Researcher: The target is the polymerase beta nucleotidyltransferase domain-containing protein from Nitrosomonas.

Target sequence: MQSNDNPSLTQQLTTLLSHHPVIKLAILFGSRADPARTKHFGSDIDLAIMTGEPISSHFKMELMQAISTELDCPVDIVVVNDAPEPILGEILKGQRLLGDNNTYAQLLARHLLNTADFLPLRQRILKERRERWIQSY

Starting binder: SLYKKFMKLMKEFLSVVKYGDGNADKEFHELLEEVMKYKKLIVEYSDDEEEIEEAKRMVSEFLGSL

Predicted starting complex, target first:
């Protein structure tokens, strides 16, 4: 059986994205990131990016078009700088393509503060303590 | 003690941030799952309100500092 040197999806995405220094973190998520699933023709590429500064919708559209043309596949791009839950949680299940550990860890911490009841629980506890203190007289 | 295990896991997480290789993401997720298990155990089984609140504060401060 012959092995060809065709780059993988993740290698191709990493190469394309590396031409854009504004991208500080990139994560392939969704069905294309799941190693338990076979590849699907026509499946969208779900790509999350974190940028060091705001990007225009024009830049985002051009990036999507370049990736779609190169890979012959539709792509959706989510800018994680403002991504809400539960989308952020789904992104973090994906495969990191670019970005250092500190940047990734910050994103993961944001997700955990949003969803693991740390922040709402802390606020709830402070509210309950204030109410208990007031009511105990 | 549960607090010592909790602190050890938090320190290991910071070590992966600082020294981890390109496959660190799995380690991040695994360590944080263990941190969450120990926090849950303290909240569910401790009779000491100060211990519960300290554990919650420590996790919140750790995650907020990243």
């Amino acid at each position: 059986m012959q092995s060809n040197d065709n780059p993988s999806l993740t290698q191709q995405l990493t190469t394309l994205l590396s031409h854009h220094p504004v991208i500080k973190l990139a994560i392939l998520f969704g069905s294309r990131a799941d190693p338990a699933r076979t590849k699907h023709f026509g499946s969208d590429i779900d790509l999350a990016i974190m940028t060091g500064e705001p990007i225009s919708s024009h830049f985002k559209m051009e990036l999507m078009q370049a990736i779609s043309t190169e890979l012959d596949c539709p792509v959706d791009i989510v800018v994680v700088n403002d991504a809400p839950e539960p989308i952020l949680g789904e992104i973090l299940k994906g495969q990191r393509l670019l970005g250092d550990n500190n940047t990734y860890a910050q994103l993961l911490a944001r997700h955990l503060l949003n969803t693991a009841d740390f922040l709402p629980l802390r606020q709830r506890i402070l509210k309950e303590r204030r109410e208990r203190w007031i009511q105990s007289y | 003690s549960l607090y010592k295990k909790f602190m050890k896991l938090m320190k290991e997480f910071l070590s992966v941030v600082k020294y981890g290789d390109g496959n660190a993401d799995k380690e991040f997720h695994e360590l944080l799952e263990e941190v969450m298990k120990y926090k849950k155990l303290i909240v569910e089984y401790s009779d000491d309100e100060e211990e519960i609140e300290e554990a919650k504060r420590m996790v919140s401060e750790f995650l907020g500092s990243l």

Modeller: All structures and outcomes here are computed predictions, untested by experiment.

Researcher: F28, in the binder's second helix, rests against target N101 and Y104. How would F28M change predicted engagement?

Modeller: It strengthens it, making this variant the incumbent, the design to beat. M28 keeps both partners as the binder repositions. Binder V17 gains target N101, while binder H29 loses a hydrogen bond to target L92's backbone. Flexible methionine may fit more easily than a rigid ring.

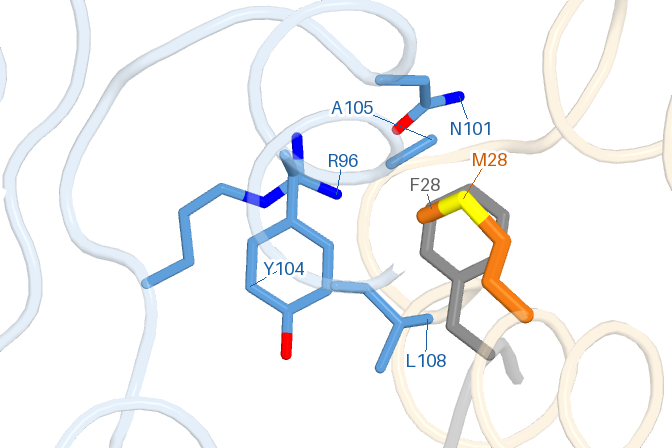
F28M near target N101 and Y104, with the old side chain gray, the new one orange and target residues blue. Here and below, any dashes link polar atoms that lie close in one sampled model; the text goes by what most predictions agree on, which may be fewer bonds.

Researcher: Binder V17, in helix 1, touches target N101 and N102. In helix 2, L32 touches target L108, A109 and L112, and Y45 has no lasting partner. Does V17N with L32I and Y45Q retain, exceed or fall short of the incumbent's predicted binding?

Modeller: It falls short. N17 adds hydrogen bonds to target N102, I32 keeps its partners and Q45 stays unengaged, so the contacts don't explain the decline.

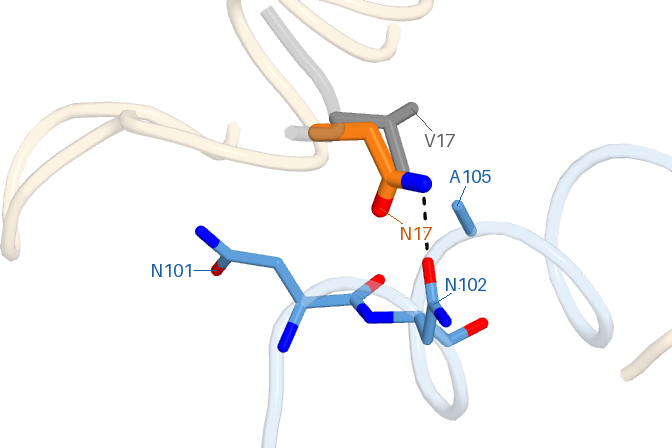
V17N beside target N101 and N102.

Researcher: Binder D25, in helix 2, forms a salt bridge with target R96 and touches target Y104. With D25L as the only difference, would predicted binding stay the same?

Modeller: No, it would fall sharply, and the binder cannot be placed reliably. Losing the charge that pairs with arginine is the likely cause.

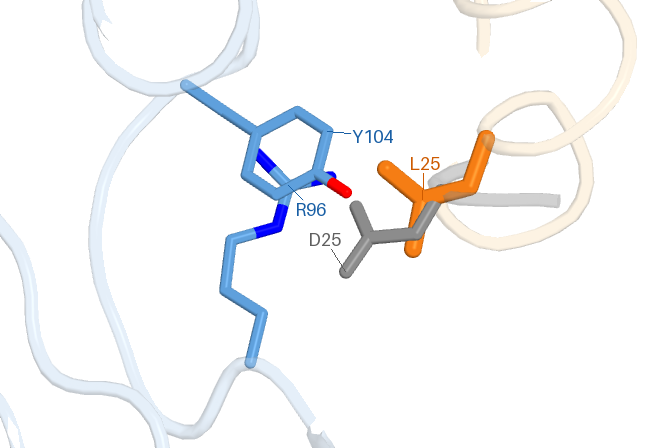
D25L with target R96 and Y104.

Researcher: Weaker or stronger: the binder with D25N at that salt bridge?

Modeller: Weaker, in the prediction. N25 hydrogen-bonds to target R96 and still touches Y104, but the binder moves and its H29 loses target L92 and Y104. A neutral amide seems a poor substitute for the carboxylate.

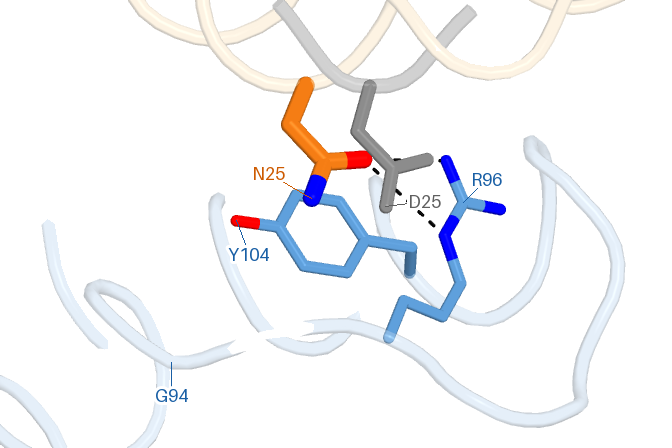
D25N near target G94, R96 and Y104.

Researcher: Along helix 2, binder E33 touches target L112, while K37 has no regular partner. Is D25N with E33V and K37Y worth pursuing?

Modeller: No, it is predicted to bind worse. In an altered pose, V33 reaches target L112, L121, R122 and I125, and Y37 meets target L119 and R122. These gains apparently cannot offset losing the salt bridge and the same H29 contacts.

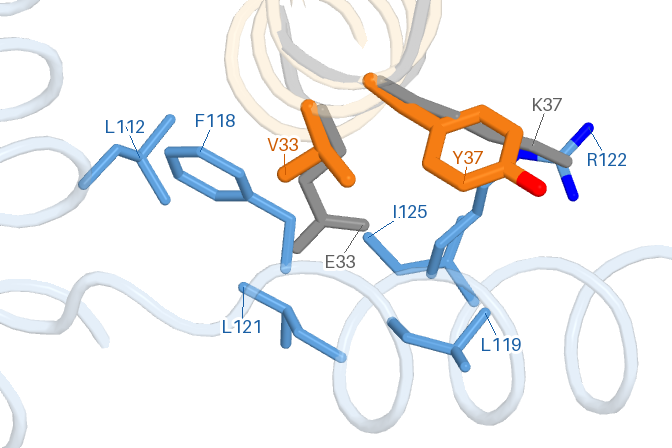
E33V and K37Y near target L112, L119 and R122, with the old binder overlaid on the new pose.

Researcher: Binder K39, also in helix 2, only grazes target F118, and K37 and Y45 lack stable partners. Would I regret ordering K37M, K39Y and Y45K together?

Modeller: No, predicted binding improves, and this becomes the incumbent. M37 meets target F118, Y39 meets target L121, and K45 stays free. Binder K40, V43 and K56 also gain contacts with target D117, R124 and E128, respectively. Broader hydrophobic coverage may help, but no single replacement can take the credit.

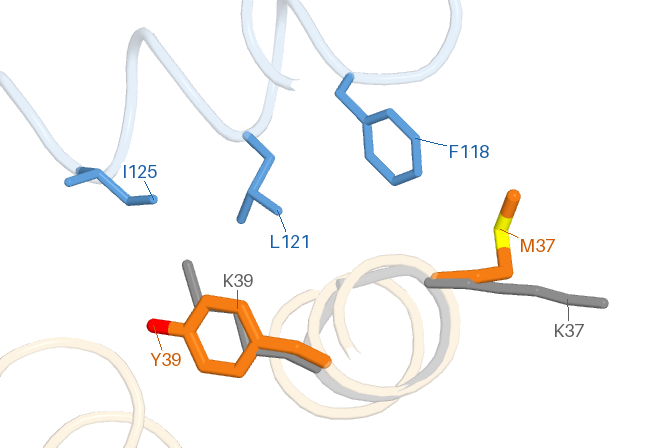
K39Y and K37M near target F118 and L121, with the old binder overlaid on the new pose.

Researcher: Binder H29 touches target L92, Y104 and L108, hydrogen-bonding to the tyrosine. Binder L41, in helix 2, is unengaged, and K56, in helix 3, pairs with target E128. How would H29R, L41E and K56Q change engagement?

Modeller: Predicted engagement is about unchanged, so the incumbent stays. R29 keeps target L108 and bonds to L92's backbone, while E41 and Q56 have no partners. Binder K40 also loses its hydrogen bond. The K56 salt bridge looks dispensable, unless R29 compensates.

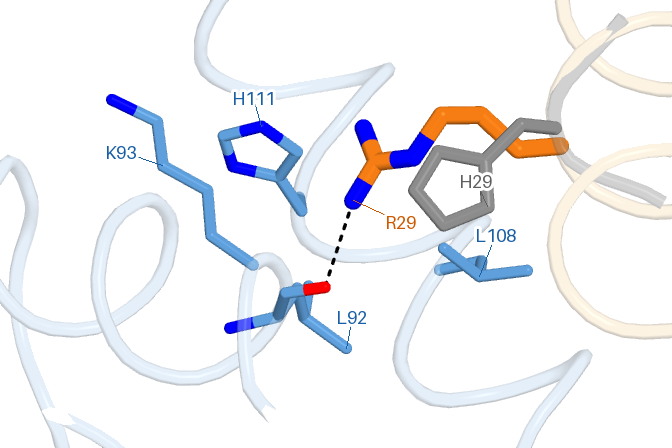
H29R near target L92 and L108, with the old binder overlaid on the new pose.

Researcher: Binder M36, in helix 2, lies against target L113 and F118, while S60, in helix 3, is unengaged. Does H29E with M36I and S60D match, beat or trail the incumbent?

Modeller: It roughly matches its predicted binding and is not adopted. E29 keeps only target L108, I36 meets target A109, L112 and L113, and D60 stays free. The binder moves, shedding its Y39, K40 and V43 contacts, which the new packing may offset.

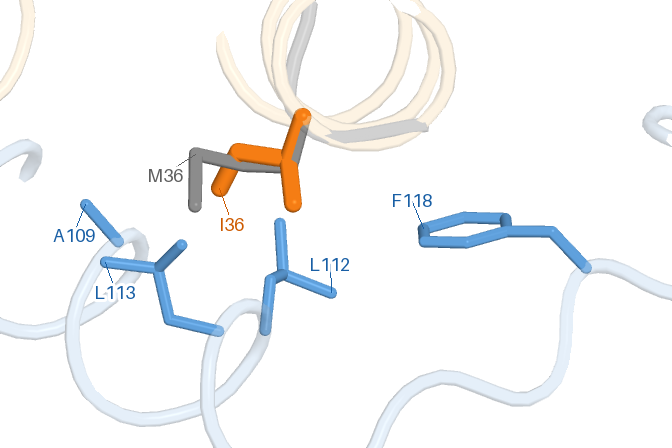
M36I near target A109, L112 and L113, with the old binder overlaid on the new pose.

Researcher: Binder M37 touches target F118. With only the reversal M37K, would predicted binding stay the same?

Modeller: Yes, about the same, and the incumbent keeps M37. Lysine scarcely reaches F118, suggesting that methionine contributes little to the earlier gain.

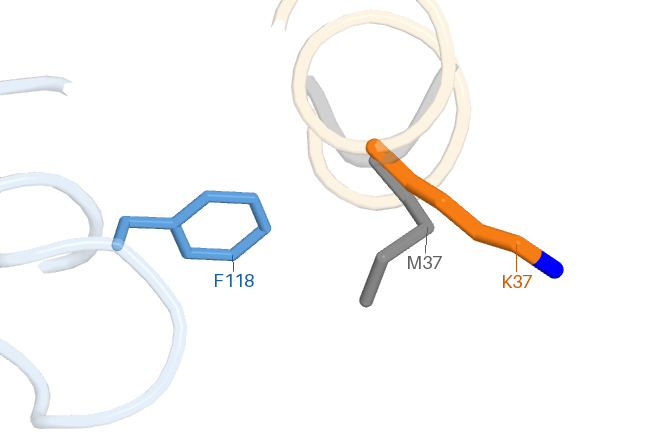
M37K beside target F118.

Researcher: Binder K40, in helix 2, hydrogen-bonds to target D117's backbone. Weaker or stronger with K40R?

Modeller: Neither, as modelled, so K40 stays. Arginine keeps the bond and adds contact with target L121. Either long, positive side chain seems adequate.

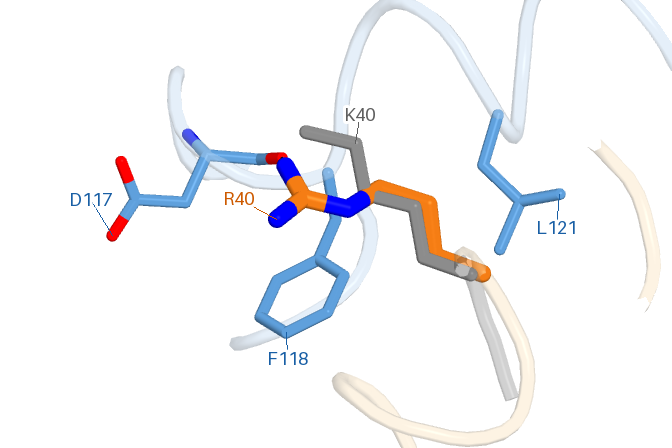
K40R near target D117 and L121.

Researcher: Binder K4, in helix 1, has no partner, whereas D25 and H29 share target Y104. Is K4N with D25N and H29E worth pursuing?

Modeller: No, expected binding is worse. N4 stays free, N25 trades the salt bridge for a hydrogen bond, and E29 holds only target L108. D25N is the likeliest cause, given its effect alone.

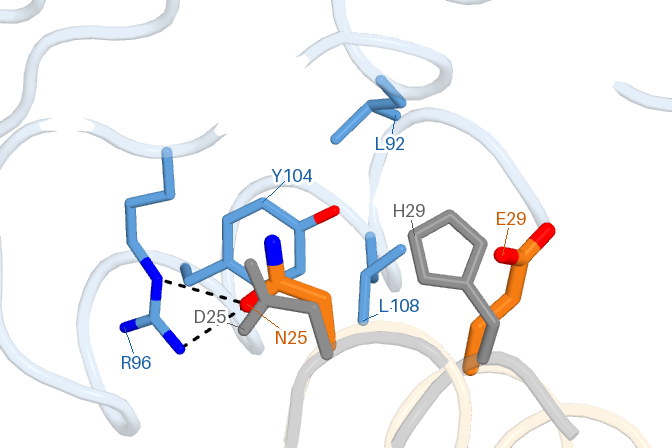
D25N and H29E near target R96, Y104 and L108.

Researcher: Binder D25 still pairs with target R96 in this incumbent. Would I regret ordering D25N alone here?

Modeller: Probably, as predicted binding worsens. N25 hydrogen-bonds to R96, and binder H29 again loses target L92 and Y104. Aspartate may also help position that histidine, a helical turn away.

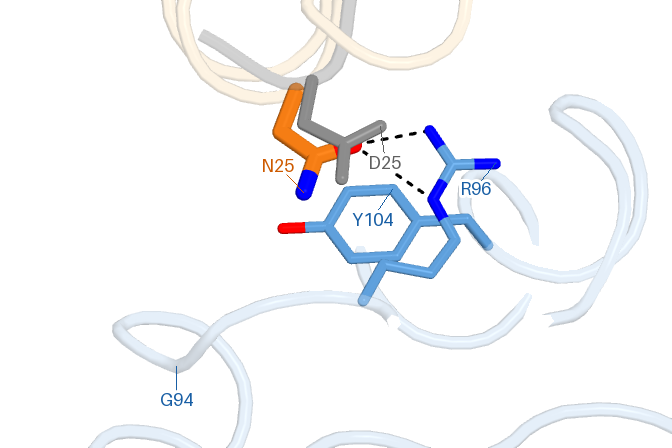
D25N beside target R96 and Y104.

Researcher: L66, at the binder's tail, touches target R110 and L113. What would L66Y do to engagement?

Modeller: It leaves predicted engagement much the same and is not kept. Y66 holds only R110. As the binder resettles, its M36 gains target L112 while Y39, K40 and V43 lose contacts, suggesting those are not essential.

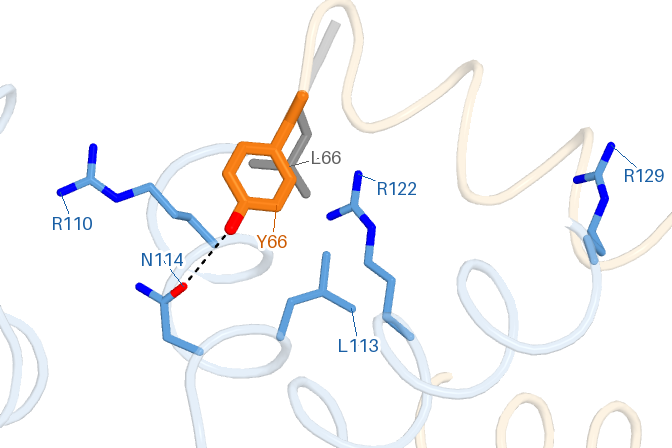
L66Y near target R110 and L113.

Researcher: Does D25I, replacing the binder's charged partner for target R96, retain, exceed or fall short of the incumbent's predicted binding?

Modeller: It falls short. I25 lies against target R96 and Y104, but packing apparently cannot replace charge pairing.

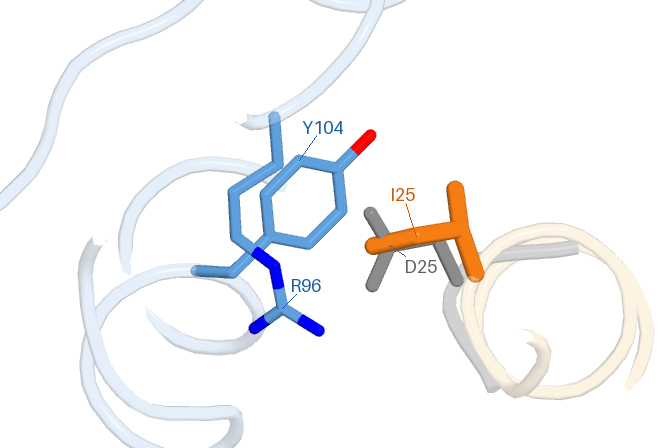
D25I beside target R96 and Y104.

Researcher: Binder G20, in a loop, bonds through its backbone to target N101, while D25 holds target R96 and Y39 touches target L121. Would predicted binding stay the same with G20H, D25F and Y39V?

Modeller: No, it would drop greatly. H20 and V39 keep those contacts, but F25 meets target R96 and Y104 without a salt bridge, and binder H29 loses target L92 and Y104. The missing charge probably contributes, though the other replacements may too.

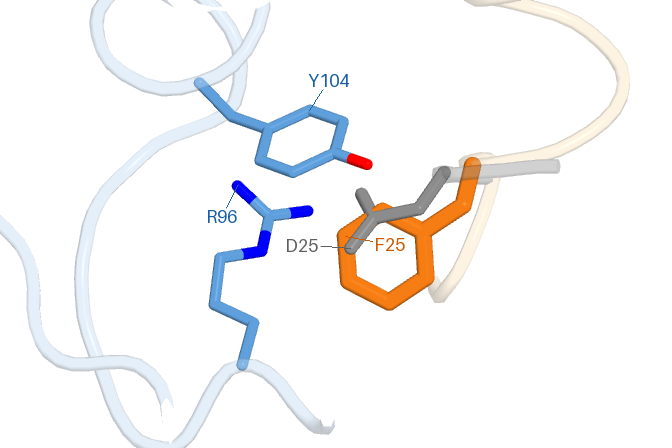
D25F beside target R96 and Y104.

Researcher: Binder F13, in helix 1, rests on target A105. Weaker or stronger with F13M?

Modeller: Neither, by prediction, so F13 remains. Methionine only brushes A105, implying that this contact matters little.

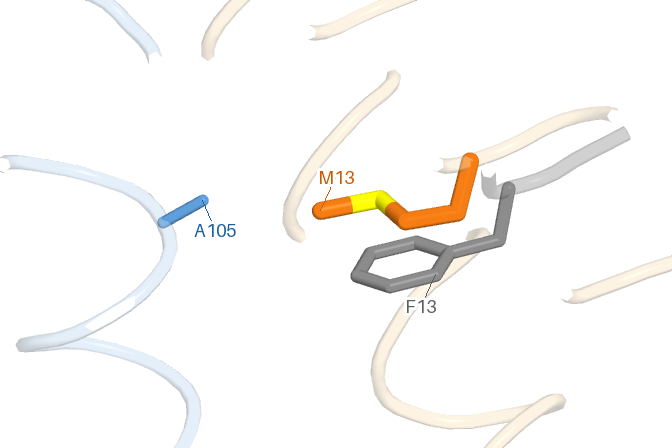
F13M near target A105.

Researcher: Binder V59, in helix 3, makes no consistent contact with the target. Is V59F worth pursuing?

Modeller: Yes, it is predicted to bind far better and becomes the incumbent. F59 reaches target L113, and the binder resettles so that M36 gains target L112 and L66's backbone bonds to target Q106. Binder V43, K56 and F62 lose contacts. The larger ring probably covers hydrophobic surface beyond valine's reach.

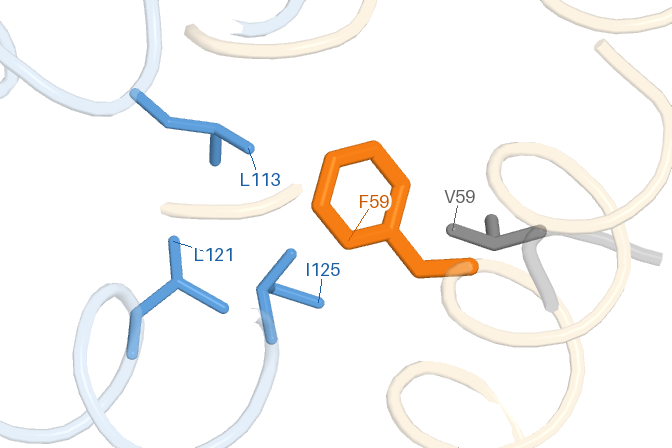
V59F near target L113, L121 and I125.

Researcher: Binder H29 holds target L92, Y104 and L108, L32 sits against target L108, A109 and L112, and F59 covers target L113. Would I regret ordering H29F, L32I and F59V?

Modeller: Probably, as predicted binding gets much worse. F29 meets target L108, H111 and L112 but lacks the Y104 hydrogen bond. I32 keeps its partners, and V59 loses L113. Undoing V59F plausibly explains much of the decline.

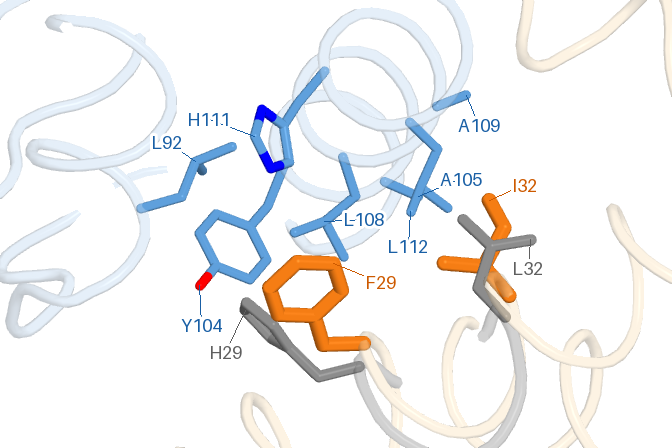
L32I and H29F near target L108, A109, H111 and L112.

Researcher: Which design is best overall?

Modeller: The one carrying F28M, K37M, K39Y, Y45K and V59F. It has a confidently modelled interface and is predicted to bind far better than the start.

Its sequence: SLYKKFMKLMKEFLSVVKYGDGNADKEMHELLEEVMMYYKLIVEKSDDEEEIEEAKRMFSEFLGSL

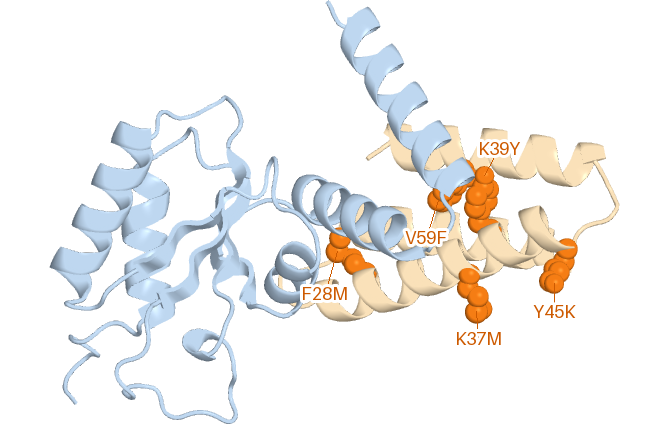
The final complex, with the target pale blue, the binder pale orange and side chains that differ from the start as orange spheres.

Researcher: What does this target want from a binder?

Modeller: The predictions favor aspartate at binder position 25 to pair with target R96, flexible methionine at 28 against target N101 and Y104, and phenylalanine at 59 on target L113. Binder L32 and M36 cover the target's hydrophobic stretch of L108, A109, L112 and L113. Binder H29 hydrogen-bonds to target Y104, and the V17 and G20 backbones to target N101, though no variant isolates these five positions.

Binder positions 13, 37, 40 and 66 tolerate the replacements tried. The predictions argue against neutral side chains at 25, whether polar or hydrophobic, against returning to valine at 59, and against trading the R96 salt bridge for extra contacts elsewhere.